The difficulty with this site is that it asks for two kinds of chemistry at once. Part of the surface is greasy, including an exposed tryptophan, and wants to be covered by nonpolar side chains. Threaded through it are acidic and basic residues, plus loop backbone that still needs hydrogen-bond partners. A binder has to cover the first without leaving the second unsatisfied.

The target is a thioredoxin-like fold domain-containing protein from Bacteria candidate phyla, and the binder is a 68-residue minibinder. Every structure and every verdict on binding here was computed, not measured at the bench, so whether any of these designs really binds is unknown. Substitutions were tried one candidate after another, each built on the current lead, meaning the best-ranked design so far.

Target sequence: MKKVILLFGNWSKESQEVKEFWLKMKKTKKFDLKIFDVSTKEGADLMDRYEVSVIPVTIIDGEIKFIGIPDIKTVEEIFDEEG
Starting binder: SQEEKARLAVELAQSADPEFRDEPAVILLRLIRRDDPTEEEIREAFERVAPFFENNPEALELLRELRQ

Predicted complex (target, then binder):
Amino acid sequence: MKKVILLFGNWSKESQEVKEFWLKMKKTKKFDLKIFDVSTKEGADLMDRYEVSVIPVTIIDGEIKFIGIPDIKTVEEIFDEEG
Amino acid sequence: SQEEKARLAVELAQSADPEFRDEPAVILLRLIRRDDPTEEEIREAFERVAPFFENNPEALELLRELRQ
């Protein structure tokens, strides 16, 4: 099962769009989704751990996969189980 | 306090150009939330952030206060 971590800022409109995208994906796909606000200790620690200075950032299975709005084709390839 | 500084960092980020993807806020929040930042880490973070506000003297004053 894929593990998706979203690092976002509650004040950021782009971050809110990405958050809504992943919440919508959660309705139709099985994966683990965790969302962290970078203004919190936990969120800031994750930003340090992955050495990122921008939001929103999507981390999948421990690797940074998207900065900003996810590319739909790439998301489909990551979640494509029809191979 | 760290919570007040975090709120100030977010307020400063809202005055920045959106195409910077909130980079100044993230830089400051990472620093503020660390338990034991070195003097060099503090200096480098503020030097990276200051250019985002070079045309906003009020924001630069807030940034200077936040550095304390």

In the starting model, the binder's helix 2 did most of the work. Its L29 sat against target W11, V38 and S39, while V26 covered M47, S53, V54 and I55. Around them, binder R21, R30 and D35 formed salt bridges with target E14, D48 and K41. From helix 1, V10 added a contact with W11.

The first candidate carried R21F, and it ranked worse than the starting design, which stayed the lead. Binder R21, on helix 2, had paired with target E14, packed against E14 and V54, and shared a backbone-to-backbone hydrogen bond with I55. The model gave no reliable placement for the phenylalanine. A likely reason for the drop is that an uncharged ring cannot replace the salt bridge to E14.

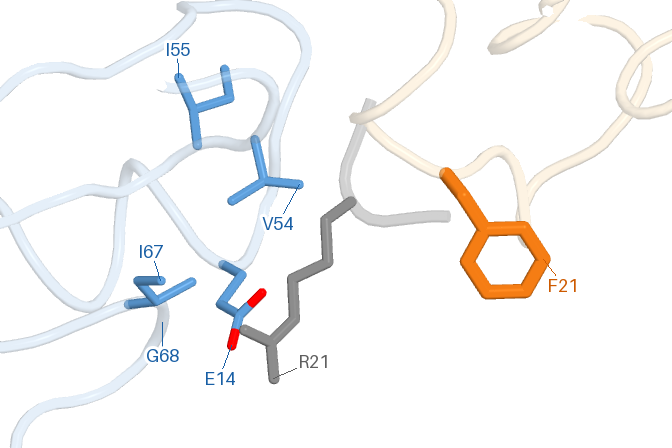
Close-up of R21F on the binder, with target residues including E14, V54 and I55 in blue, the old side chain in gray and the new one in orange. Only one of the repeated predictions is pictured each time, with dashes for its possible hydrogen bonds; the text follows the consensus of the predictions, so the two can differ.

Next came L29Y, a poorer predicted binder than the current lead, so it was dropped. Binder L29 lies mid-helix 2, where it touched target W11, V38 and S39. Tyrosine's position could not be modelled with confidence. It is bulkier than leucine and carries a polar hydroxyl, which may suit this mostly greasy contact less well.

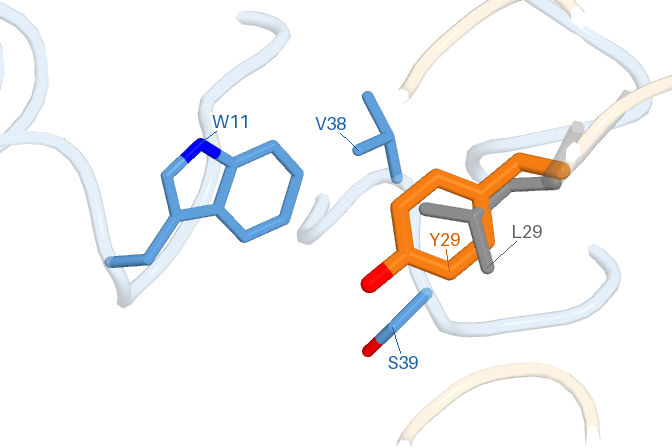
Close-up of L29Y on the binder, with target W11, V38 and S39.

The third candidate, R30A, was computed to be unfavorable, and the lead was unchanged. Binder R30 had been busy: it packed on target M47 and D48, formed a salt bridge with D48, and hydrogen-bonded to S53 and to the backbone of V52. The alanine variant had no trustworthy pose, but a side chain that short cannot reach as far as arginine, which probably cost most of those contacts.

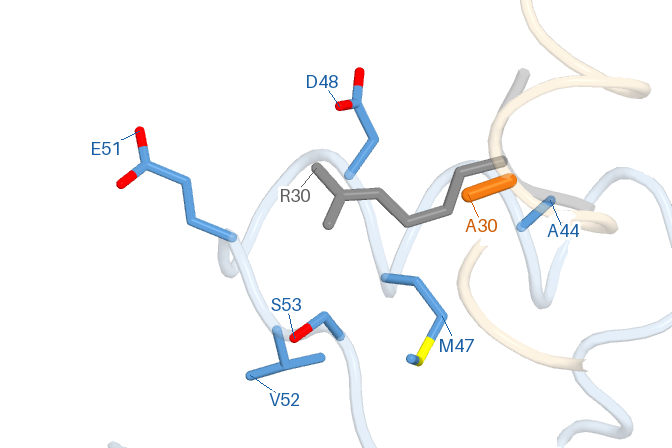
Close-up of R30A on the binder, with target residues including M47, D48, V52 and S53.

Two substitutions then went in together, V10W on helix 1 and A25M on helix 2. The pair ranked worse and was not kept. Both original residues were small and both rested on target W11. Neither replacement was placed with confidence. Adding bulk on two sides of the same tryptophan may have crowded it, though this candidate cannot say which change did the harm.

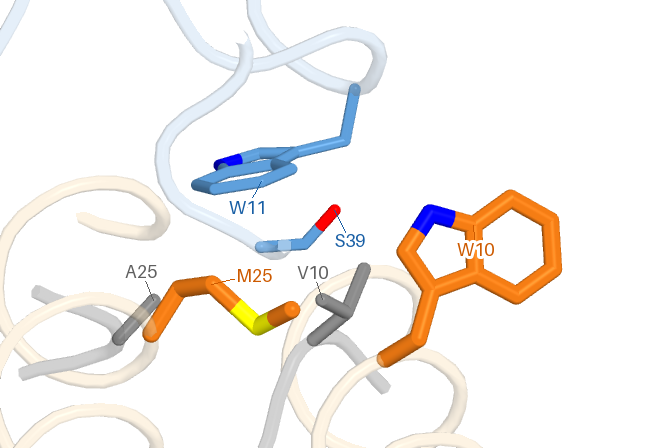
Close-up of V10W and A25M on the binder, with target W11 and S39.

A25F tested the second of those positions alone, with a different large residue. Predicted affinity fell, and the lead stood. The alanine had made a compact contact with target W11, whereas the phenylalanine had no dependable pose. Aromatic rings often stack well on tryptophan, so the likelier problem is size: there may be little room between helix 2 and W11.

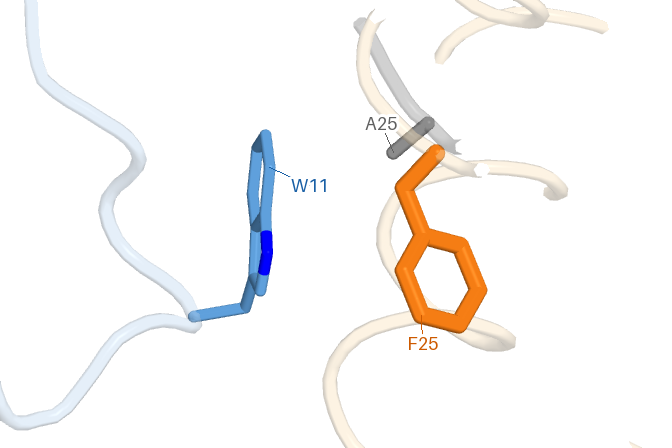
Close-up of A25F on the binder, with target W11.

The following candidate combined R21Q and R30E, and it was expected to reduce affinity relative to the lead, so neither was carried forward. Glutamine at 21 is neutral and cannot form the salt bridge to target E14. Glutamate at 30 puts a negative charge where arginine had paired with the negative D48. Either loss could account for the result. The new side chains were not confidently placed, and the two effects were never separated.

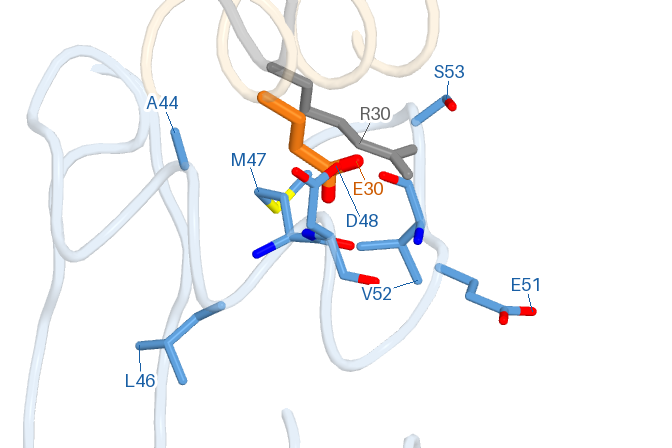
Close-up of R30E on the binder, the variant laid onto the earlier design's pose, with target residues including M47, D48, V52 and S53.

R33Y was a better predicted binder than the starting design and became the current lead. At the end of helix 2, binder R33 had used its side chain to hydrogen-bond to the backbone of target S39 and its own backbone to hydrogen-bond to K41, while packing on K41 and A44. Tyrosine kept all of that and also packed on S39 and T40. The broad aromatic face probably covers this patch more fully. Elsewhere, Q14 gained a contact with W11 while L29 lost its own, and R30 exchanged its hydrogen bond to S53 for packing on E51.

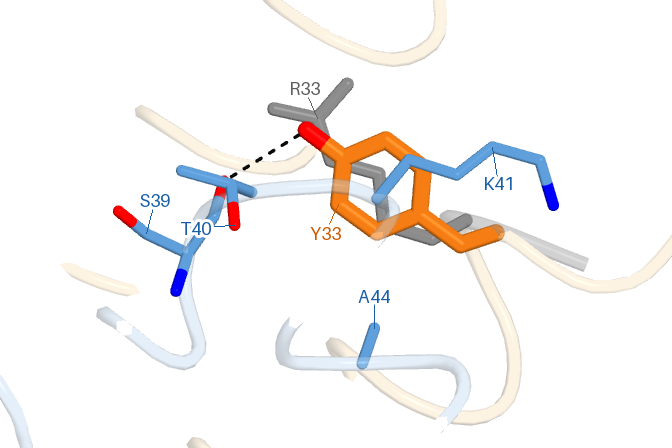
Close-up of R33Y on the binder, with target S39, T40, K41 and A44.

On that new background, L29N ranked far worse and was rejected. Binder L29 was now packing on target V38 and S39. No firm pose emerged for asparagine, but a shorter, polar amide is a poor stand-in for leucine beside a valine, which fits the large drop.

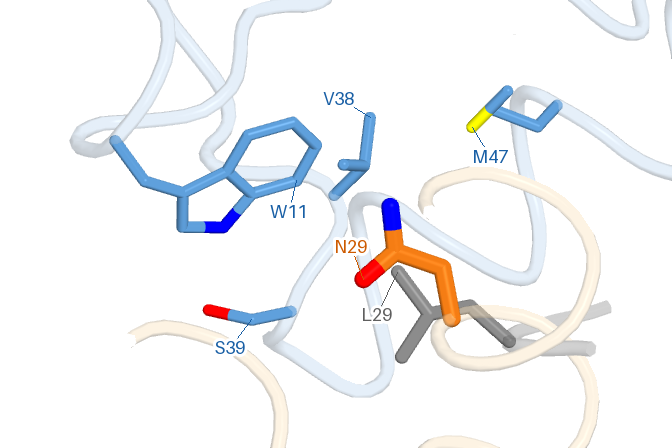
Close-up of L29N on the binder, with target W11, V38, S39 and M47.

Q14L, on helix 1, came out about level with the current lead, which was kept. Both the glutamine and the leucine packed on target W11. Around them, R30 regained its hydrogen bond to S53 and V26 lost its contact with V54. Exchanging a polar side chain for a greasy one of similar size seems to matter little here, perhaps because the contact with W11 survives either way.

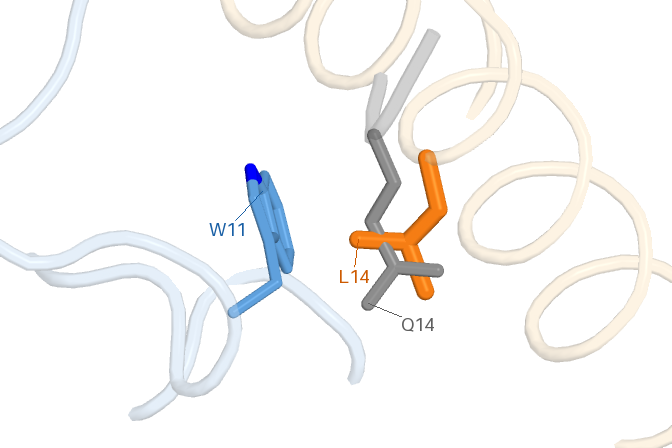
Close-up of Q14L on the binder, with target W11.

L29Y was then retried, this time alongside Y33. It was computed to be strongly unfavorable, far below the lead, and went no further. As before, leucine's contacts with target V38 and S39 gave way to a tyrosine with no reliable placement. The added bulk and hydroxyl remain the simplest explanation.

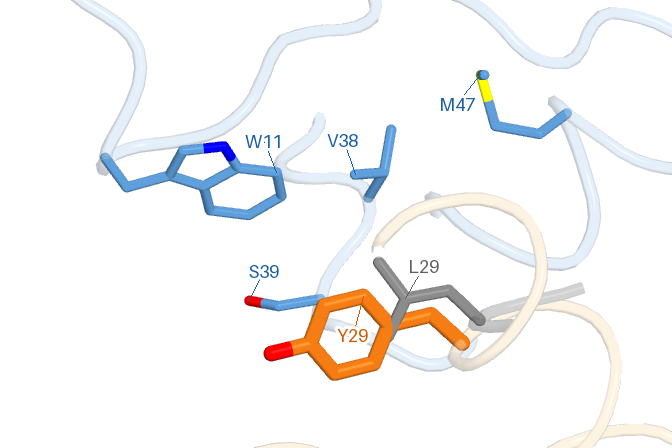
Close-up of L29Y on the binder in the later background, with target W11, V38, S39 and M47.

With P24I, predicted affinity rose, and this candidate became the current lead. Position 24 is in helix 2 but had no steady contact with the target, either as proline or as isoleucine. The differences were nearby: binder A25 and L29 now packed on target W11, while D22 lost its packing there, V26 lost V54 and R30 lost E51. With gains and losses this mixed, the contacts don't explain the improvement.

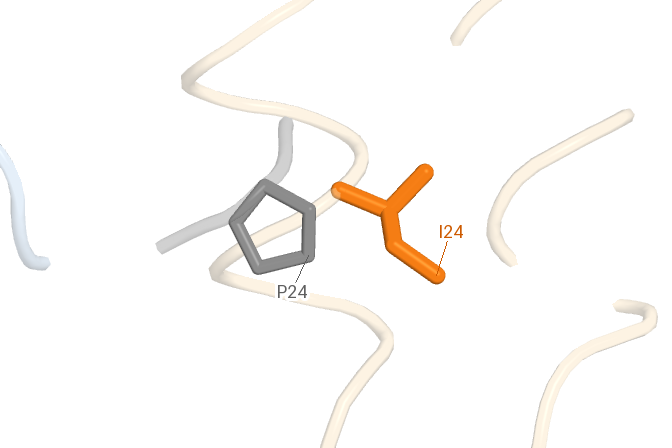
Close-up of P24I on the binder, with no target residue close enough to be drawn.

D22T ranked worse, so the aspartate stayed. Binder D22, early in helix 2, had hydrogen-bonded to target W11 and packed on I55. Threonine kept the I55 contact but not the hydrogen bond, and V26 also lost its packing on I55. The missing hydrogen bond is the plainest candidate for the cost.

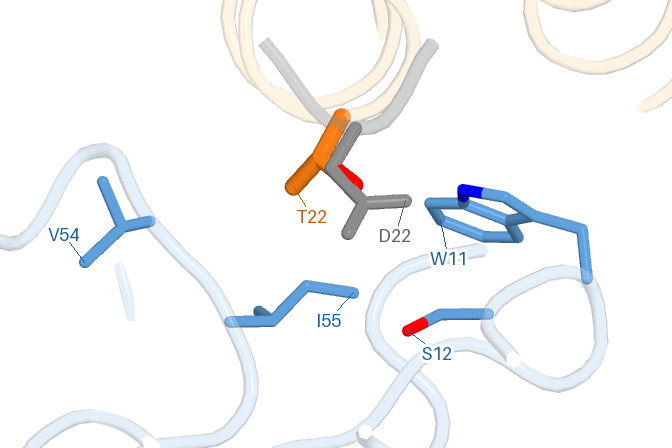
Close-up of D22T on the binder, with target W11, S12, V54 and I55.

R30M returned to a position already seen as alanine and glutamate. It was computed to be favorable and became the current lead, even though it gave up the salt bridge with target D48 and the hydrogen bond to the backbone of V52. What remained was packing on M47 and D48; binder Q14 also lost its contact with W11. Methionine is long enough to cover M47 and has no charge to keep hydrated, which may outweigh the lost polar contacts.

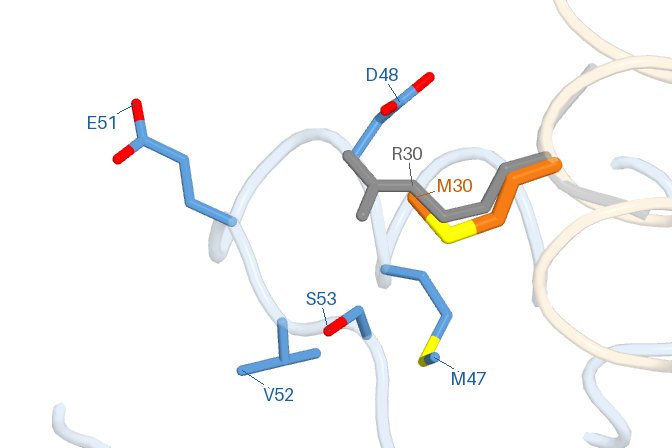
Close-up of R30M on the binder, with target residues including M47, D48, V52 and S53.

Q2R on helix 1 and L31I on helix 2 were introduced together, and the double substitution was expected to enhance affinity, making it the current lead. Q2 had only grazed target K41. R2 packed on it, but with two positive charges close together, which would not normally help. Position 31 had no steady target contact before or after. The contacts don't account for the gain, and the credit can't be divided.

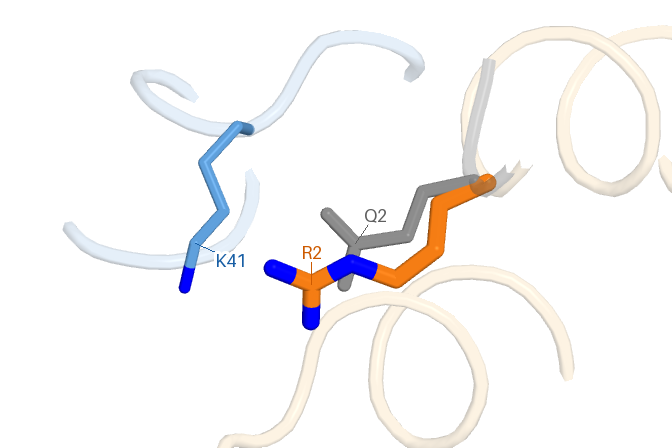
Close-up of Q2R on the binder, with target K41.

Y33Q then tested the tyrosine gained earlier, and it was a poorer predicted binder, so Y33 stayed. Glutamine still hydrogen-bonded to the backbone of target S39, the backbone hydrogen bond to K41 held, and packing on T40, K41 and A44 remained. Only the packing on S39 disappeared. With the hydrogen bonds intact, the loss of aromatic surface is the likely cause.

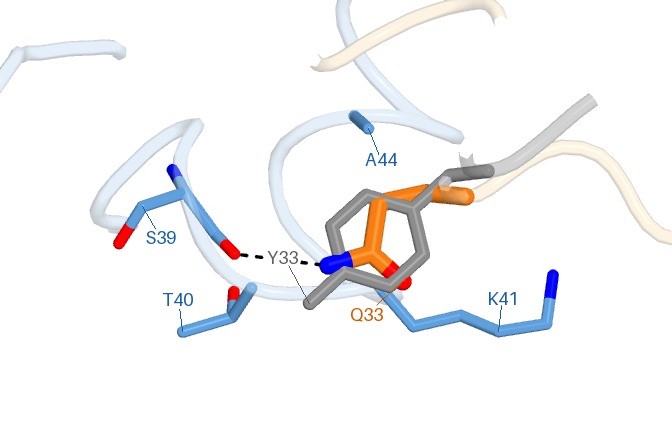
Close-up of Y33Q on the binder, with target S39, T40, K41 and A44.

A25R, the last candidate, ranked far worse, and the lead held. Binder A25 had again been packing on target W11, and the arginine had no dependable pose. A long, charged side chain is probably a poor fit for a spot that held a small, nonpolar one.

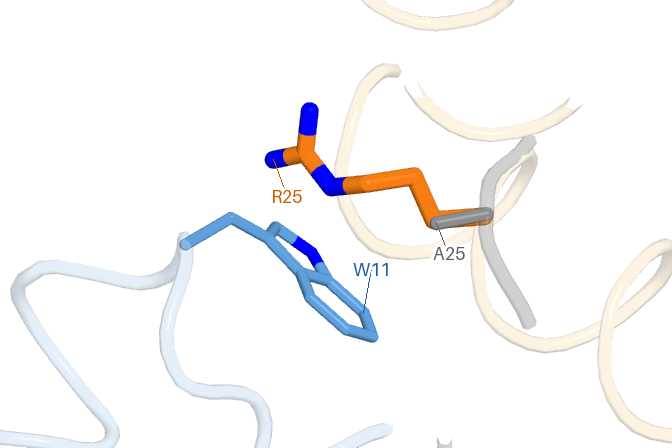
Close-up of A25R on the binder, with target W11.

The overall best is therefore the lead carrying Q2R, P24I, R30M, L31I and R33Y, which ranked far better than the starting design in the predictions.

Final binder: SREEKARLAVELAQSADPEFRDEIAVILLMIIYRDDPTEEEIREAFERVAPFFENNPEALELLRELRQ

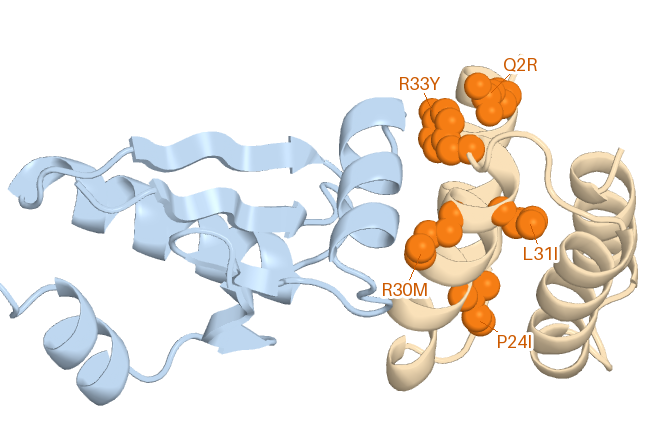
The whole final complex, with the target in pale blue, the binder in pale orange and the side chains that differ from the start as orange spheres.

As for what this target wants, the predictions favor a binder helix laid across W11, the V38 to K41 stretch and M47. Position 29 should stay leucine, since tyrosine (twice) and asparagine both ranked lower. Position 25 should stay small: phenylalanine and arginine each cost predicted affinity there, and methionine did no better alongside V10W. Position 33 favors an aromatic side chain that can also hydrogen-bond to the backbone of S39, with tyrosine ahead of both arginine and glutamine.

Position 30 favors length without charge. Methionine beat arginine, while alanine ranked below arginine, as did glutamate when paired with R21Q. Keep an aspartate at 22 for its hydrogen bonding near W11, and an arginine at 21 opposite E14, though the glutamine result there is tangled up with R30E. V10 and V26 supply greasy contacts, but V10 was tested only in a pair and V26 not at all. Position 14 looks tolerant.

Avoid bulk squeezed against W11, polar groups in place of L29, and negative charge facing D48. Don't assume that every salt bridge is worth keeping, either, because the one at position 30 was given up with a predicted gain. Finally, P24I and the Q2R/L31I pair are reminders that some predicted improvements come without a contact that explains them, so treat those as observations rather than rules.